Designing a minibinder for a ketosteroid isomerase-like protein

The target is a ketosteroid isomerase-like protein from Azoarcus. Its site combines a helical surface with neighbouring loops, where greasy side chains lie among charged ones.

Target sequence: MNDKTLSGNADQAAVREVLERWLAAARKSDLDGIFSCYADEIVAYDAILALRIAGTEAYRKHWQACIEMCPGPVLFQMGELKVEAGTDVAFAFYLLRCGAVDDKGAEQASWMRVTVCLKKKAAGWRIVHEHFSAPFDPQTNKAMFNLAP

Starting binder, 92 residues: FFFDEYEVEKPGLVAWAKLEKDDDGNNVARVYARRNGRTTEVDSVSFPPDENPVIMNASLKEADDDDYLVVRMLTLLDGETSVRVAVVNLDR

Computed backbone of the complex, before any changes:
Amino acid sequence: MNDKTLSGNADQAAVREVLERWLAAARKSDLDGIFSCYADEIVAYDAILALRIAGTEAYRKHWQACIEMCPGPVLFQMGELKVEAGTDVAFAFYLLRCGAVDDKGAEQASWMRVTVCLKKKAAGWRIVHEHFSAPFDPQTNKAMFNLAP
Amino acid sequence: FFFDEYEVEKPGLVAWAKLEKDDDGNNVARVYARRNGRTTEVDSVSFPPDENPVIMNASLKEADDDDYLVVRMLTLLDGETSVRVAVVNLDR
Repeated sequence: MNDKTLSGNADQAAVREVLERWLAAARKSDLDGIFSCYADEIVAYDAILALRIAGTEAYRKHWQACIEMCPGPVLFQMGELKVEAGTDVAFAFYLLRCGAVDDKGAEQASWMRVTVCLKKKAAGWRIVHEHFSAPFDPQTNKAMFNLAP
Repeated sequence: FFFDEYEVEKPGLVAWAKLEKDDDGNNVARVYARRNGRTTEVDSVSFPPDENPVIMNASLKEADDDDYLVVRMLTLLDGETSVRVAVVNLDR
């Protein structure tokens, strides 16, 4: 293996660590932890509401609103994570089970597709873009929340 | 788009909120209740033309012998997400 391959493995591990930090923070509804993973220039394509959300101020308000609407403990589970890292840019994609426990104690969660783009900053890797979606049924125009890996 | 309708039930009552359009094409969340096979539109929550809501969840609450539907929504206005909660008396 040459030096570039060894650097690539270290960068892939560092990107995985950022995504694991994001997941741990999301599970605790820790907005400061979540936003430690984002670059200031973050652009999000969330699955709901806006066509796009640009910048940390707007995205933090969106995260806060989503957390406030949860009727109980939040649920986040990451699966099928794939990471490809260069020296200064990276991308990852995974499936994310997300939702909350309702007031009757039942889990209300669905699997979504996630793509994440990162840049290497002086302080480490930061997410500059993320895209969340569920497929929709073209006959009903409704999102399909029953799909699973 | 995840939730344009949310339904909850207890014995003798089914209640739901649904995103629809009013006659002017603006978003409205309409609240329905079904008791003894009879469905009624109990109330509605109107939004201005540039405000785009989604229904996140709803719950039944009982207070002073009345049933209430608490509808929790996220809205988008001028690029900002905010929270809107509607509390609807189902017995009015």

All structures and binding outcomes here are computational estimates, and none has been measured. Each candidate is compared with the reference, the best design so far. Substitutions are always in the binder, as is any residue not labelled as the target's.

At the start, binder strands lay Val54, Met56, Arg72, Leu74, Leu76 and Val83 across a patch formed by target Ile48, Leu49, Ala50, Ala65, Cys66 and Met69. Thr81 hydrogen-bonds to target His62, Phe3 rests on target Phe145, and Asp4 pairs with target Lys142.

Q: Please excuse the basic question, but what do M56A and T75I do to predicted affinity?

A: They reduce it. Met56 reaches target Ile48 and Met69, while the shorter alanine keeps only Met69. Ile75 has no steady contact, so lost hydrophobic coverage is a likely cause.

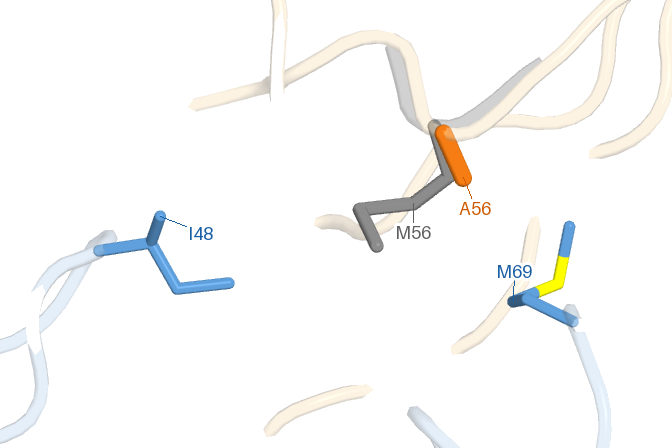
M56A near target Ile48 and Met69, with the old side chain gray, the new one orange and target residues blue. The close-ups each come from a single predicted structure, whose polar contacts are dashed; the description keeps to bonds found in a majority of the models.

Q: Does the F3V, V54K, S59F candidate show enhanced predicted affinity?

A: No, greatly diminished. No reliable complex emerges, so the new contacts are unknown. Shrinking the ring beside target Phe145 and putting a charge against target Leu49 could both be costly.

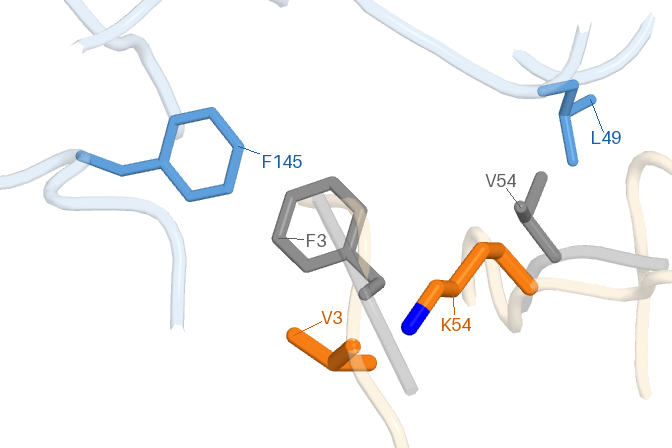
V54K and F3V with target Leu49 and Phe145.

Q: Is the predicted effect of M56I and N57A positive, negative, or null?

A: Negative. Branched Ile56 only grazes target Ile48 and gives up target Met69, suggesting that greasiness without reach is insufficient. Ala57 also drops the asparagine's hydrogen bond to the backbone of target Met69.

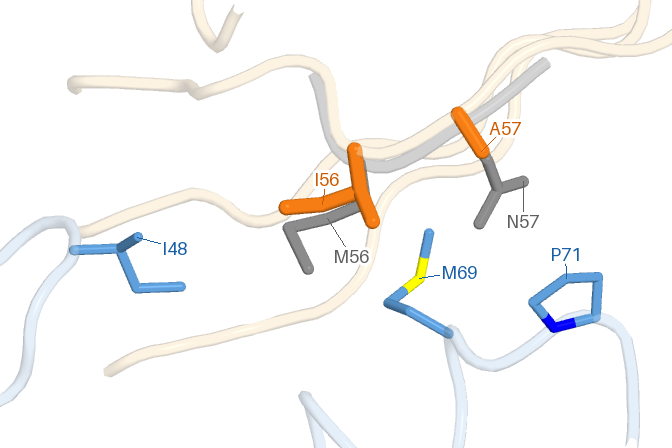
M56I and N57A with target Ile48, Met69 and Pro71.

Q: Say whether F2I, T81F and V83F raise predicted binding.

A: They don't; they lower it. Phe81 spreads over target Leu49, Ala50 and Ile53 but cannot keep the hydrogen bond to target His62. Phe83 and Leu74 both lose target Ala65, and Leu74 loses target Cys66, perhaps because the rings disturb the fit.

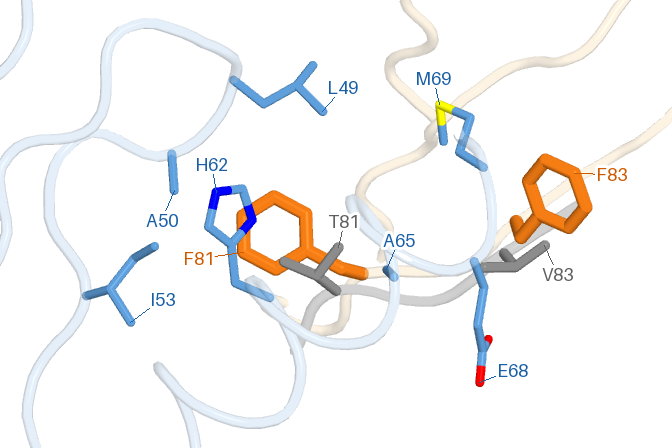
T81F and V83F with target Leu49, His62, Ala65 and Met69.

Q: Evaluate T81F with V83Q: a better, worse or equivalent predicted binder?

A: Equivalent, so the reference stays. Phe81 again trades a hydrogen bond for packing. Gln83 keeps valine's contacts with target Ala65 and Met69 and hydrogen-bonds to target Glu68, which may offset lost packing at Met56 and Leu74.

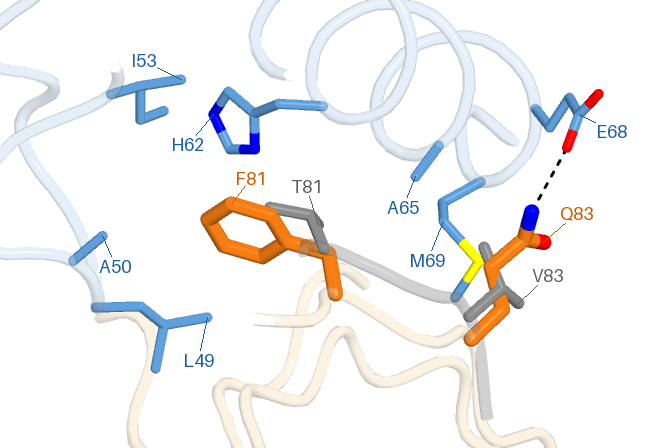
T81F and V83Q with target His62, Ala65, Glu68 and Met69.

Q: Which direction does predicted binding move with N57H, R72G and M73I?

A: Downward. His57 exchanges the backbone hydrogen bond for contact with target Pro71, and position 73 stays marginal. Glycine removes the long arginine side chain that lay against target Met69, plausibly leaving it less covered.

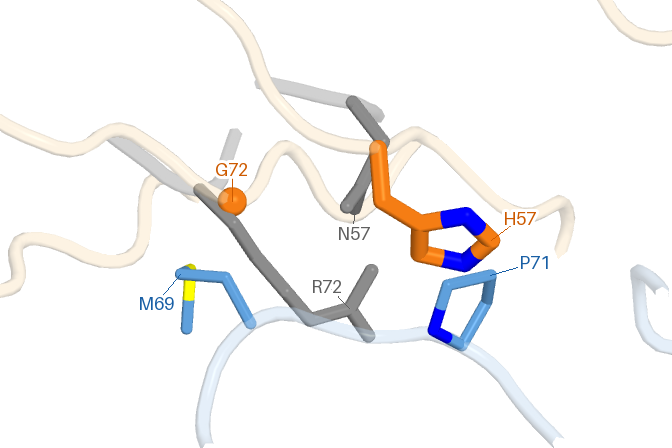
N57H and R72G with target Met69 and Pro71.

Q: What do S59D and L74A do to predicted affinity?

A: They reduce it. Leu74 spans target Leu49, Ala65, Cys66 and Met69, whereas alanine just brushes Leu49. Asp59 also brings a negative charge near target Asp103, so both a cavity and repulsion may contribute.

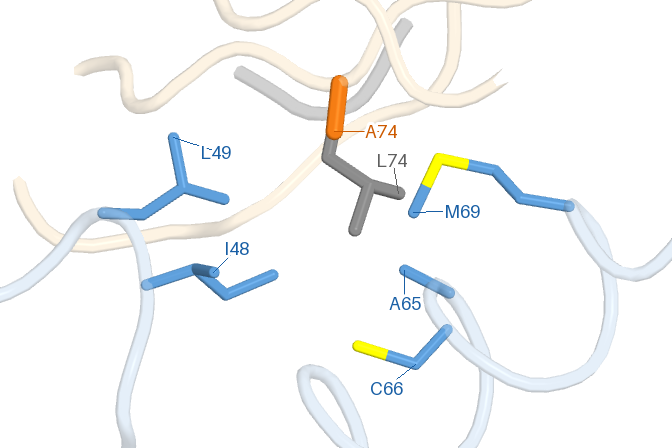
L74A with target Leu49, Ala65, Cys66 and Met69.

Q: Does the R72L, L74V candidate show enhanced predicted affinity?

A: No, sharply diminished. The binder has no dependable placement to inspect. Both original residues touch target Met69, and shortening them together may undermine the centre of the interface.

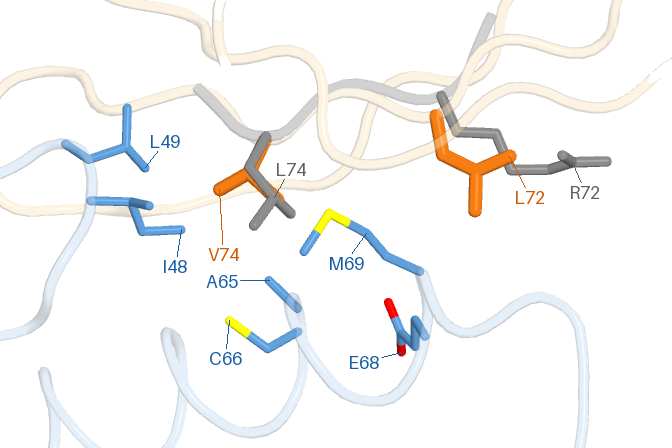
L74V and R72L with target Leu49, Ala65, Cys66 and Met69.

Q: Is the predicted effect of F2Y, D64G and T81E positive, negative, or null?

A: Positive, and this becomes the reference. Glu81 packs and hydrogen-bonds with target His62 as threonine did, and its carboxylate may suit histidine better. Yet Tyr2 hardly meets the target, Gly64 has no steady contact, and some helix packing disappears, so contacts leave the gain unexplained.

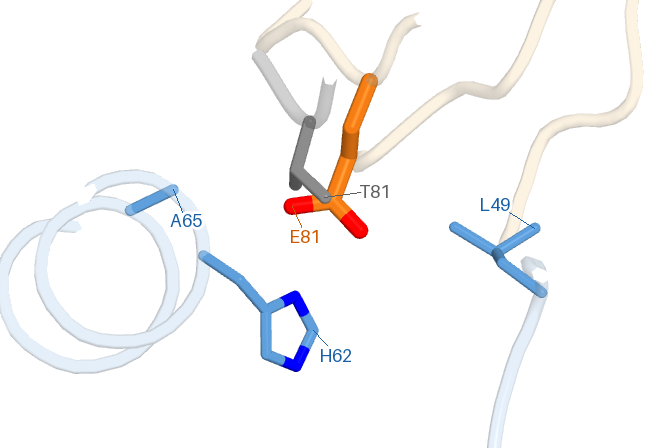
T81E with target Leu49, His62 and Ala65.

Q: Say whether N57S and E81F raise predicted binding.

A: They don't; they lower it. Ser57 preserves the backbone hydrogen bond and adds target Pro71. Phe81 gains target Leu49 and Ile53 but forfeits the bond to target His62, while Leu74 leaves target Met69. Those losses may outweigh the added packing.

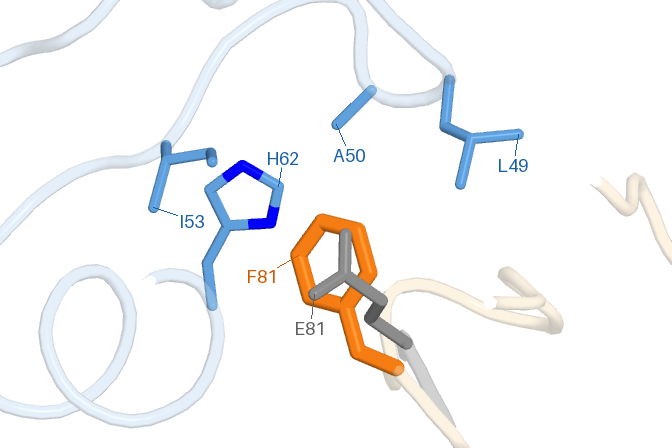
E81F with target Leu49, Ile53 and His62.

Q: Evaluate N57W, S59R and L76S: a better, worse or equivalent predicted binder?

A: Much worse. No trustworthy complex forms in the prediction. Serine removes the leucine covering target Leu49 and Ala50, and the two larger residues might crowd the interface, but the causes cannot be separated.

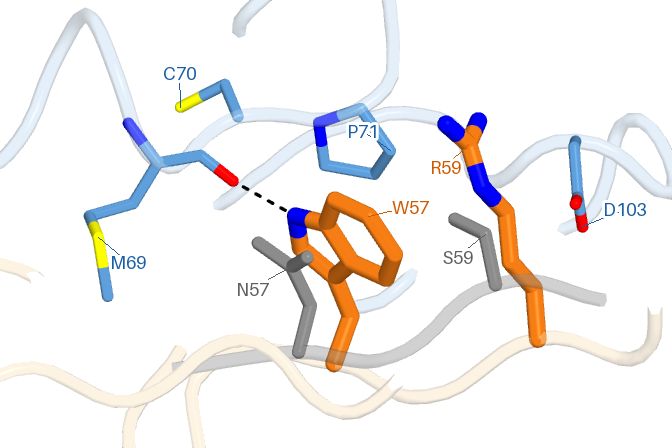
N57W and S59R with target Met69, Pro71 and Asp103.

Q: Which direction does predicted binding move with Y2F, D50N, E81Q and V83L?

A: Downward. Gln81 still hydrogen-bonds to target His62, Leu83 still meets target Met69, and positions 2 and 50 remain peripheral. The contacts offer little explanation, though losing glutamate's charge is one possibility.

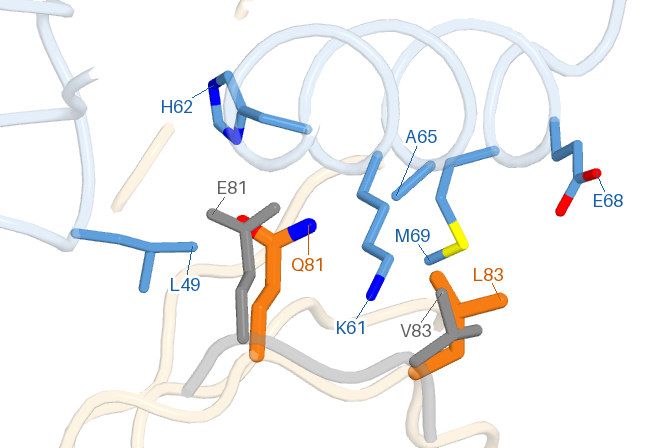
E81Q and V83L with target Leu49, His62 and Met69.

Q: What do N57F, E81I and V83A do to predicted affinity?

A: They raise it, and all carry forward. Phe57 replaces a hydrogen bond with broad packing against target Cys70, Pro71, Ala100 and Gln108. Ile81 meets target Leu49 and His62, Ala83 keeps target Met69, and Leu74 regains target Ala65 and Cys66 while losing Leu49. Packing apparently can compensate for lost hydrogen bonds.

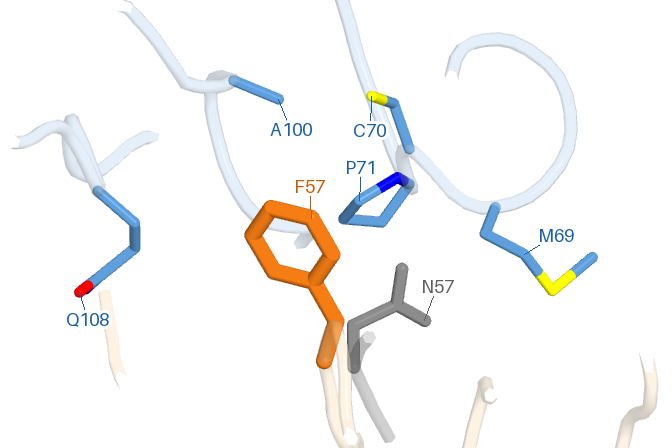
N57F with target Cys70, Pro71, Ala100 and Gln108.

Q: Does the I55L, F57N, L60I, A83K candidate show enhanced predicted affinity?

A: Yes, enhanced, making it the reference. The restored Asn57 touches only target Pro71, and Leu55 and Ile60 make little or no contact. Lys83 lies along target Ala65 and Met69 and forms a salt bridge with target Glu68. That pairing is a plausible contributor, as is new packing by Tyr2, Tyr6 and Val54.

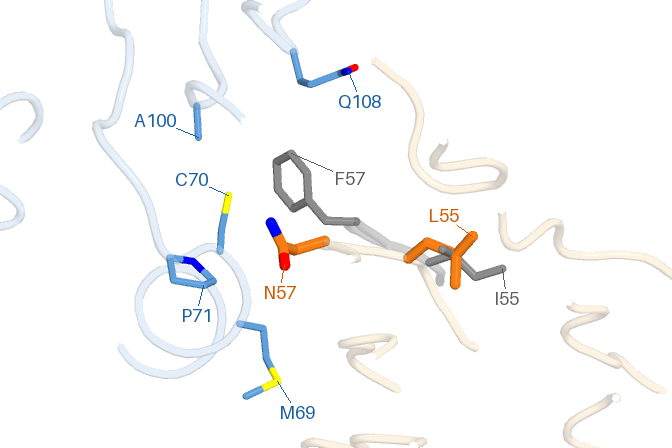
F57N and I55L with target Cys70, Pro71, Ala100 and Gln108.

Q: Is the predicted effect of D50G and I81E positive, negative, or null?

A: Positive, and both are kept. Glu81 retains isoleucine's packing against target Leu49 and His62 and restores the hydrogen bond to His62. Glu7 also gains a backbone hydrogen bond with target Gln108. Position 50 has no steady contact either way, though an indirect effect remains possible.

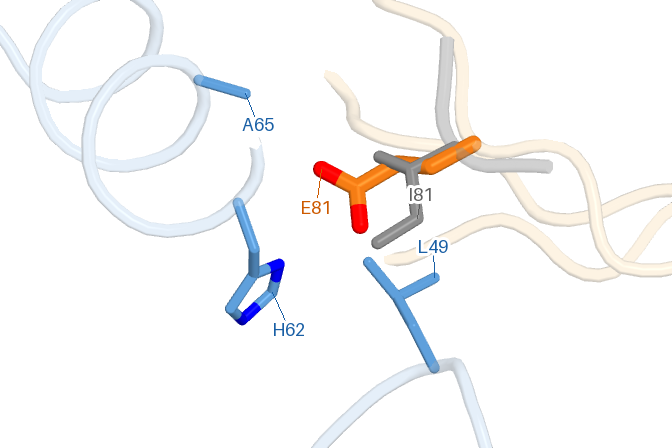
I81E with target Leu49, His62 and Ala65.

Q: Say whether Y2F, F3I and N57G raise predicted binding.

A: They don't; they lower it. Phe2 extends beyond target Phe145 to Ala47, Ile48 and Met112, but Ile3 loses target Ile48 and Gly57 scarcely reaches target Pro71. Tyr6 and Glu7 release target Gln108, suggesting that the binder's N-terminal segment sits less well.

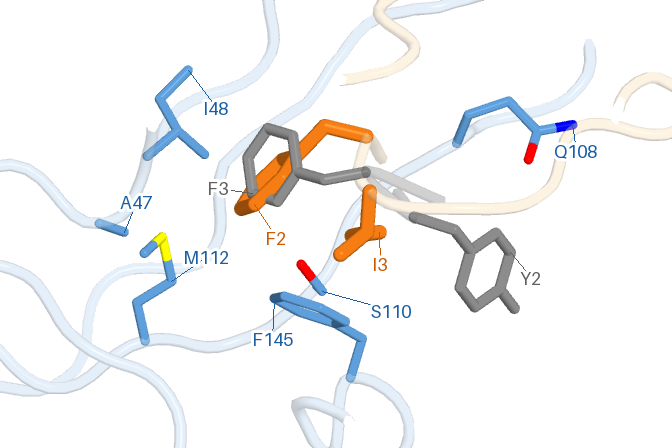
Y2F and F3I with target Ala47, Ile48, Met112 and Phe145.

Q: Evaluate F1G, M56F and K83F: a better, worse or equivalent predicted binder?

A: Far worse. Gly1 abandons packing on target Ala109 and a backbone hydrogen bond with target Ser110. Phe83 loses target Ala65 and the salt bridge to target Glu68, and the contacts with target Gln108 go too. Phe56 adds target Ile48, apparently too little to compensate.

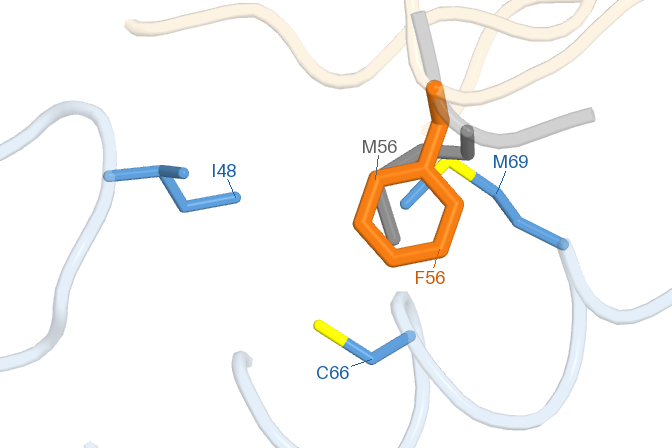
M56F with target Ile48, Cys66 and Met69.

The best design overall is the D50G, I81E candidate, predicted to bind far better than the start. It carries F2Y, D50G, I55L, L60I, D64G, T81E and V83K relative to the starting binder.

Final sequence: FYFDEYEVEKPGLVAWAKLEKDDDGNNVARVYARRNGRTTEVDSVSFPPGENPVLMNASIKEAGDDDYLVVRMLTLLDGEESKRVAVVNLDR

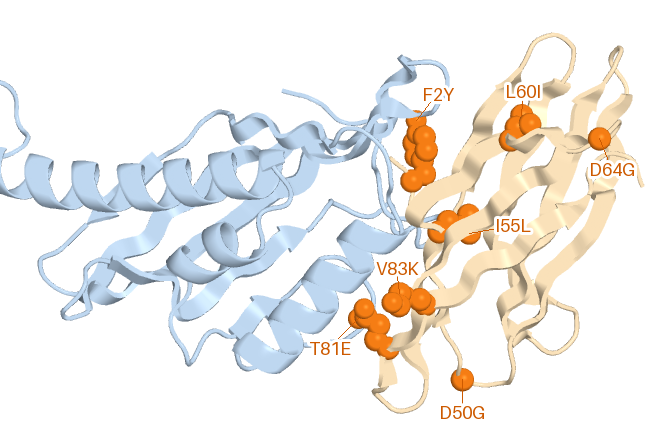
The whole final complex, with the target pale blue, the binder pale orange and side chains that differ from the start as orange spheres.

The predictions favor a hydrophobic centre with polar partners at its edge, though every candidate combines substitutions, so individual preferences are inferred. Met56, Leu74 and the long side chain of Arg72 cover the area around target Met69, while Val54 and Leu76 cover target Leu49. Aromatic residues at positions 1 to 3 meet target Ala109, Phe145 and Ile48, with Asp4 paired to target Lys142.

At the edge, the predictions favor side chains that both pack and bond: glutamate at 81 for target His62, and lysine at 83 for target Glu68. Position 57, beside target Pro71, accommodates asparagine or phenylalanine. They argue against shortening the central side chains, putting charge at 54 or an acid at 59, placing a ring at 83, or stripping the rings from positions 1 and 3.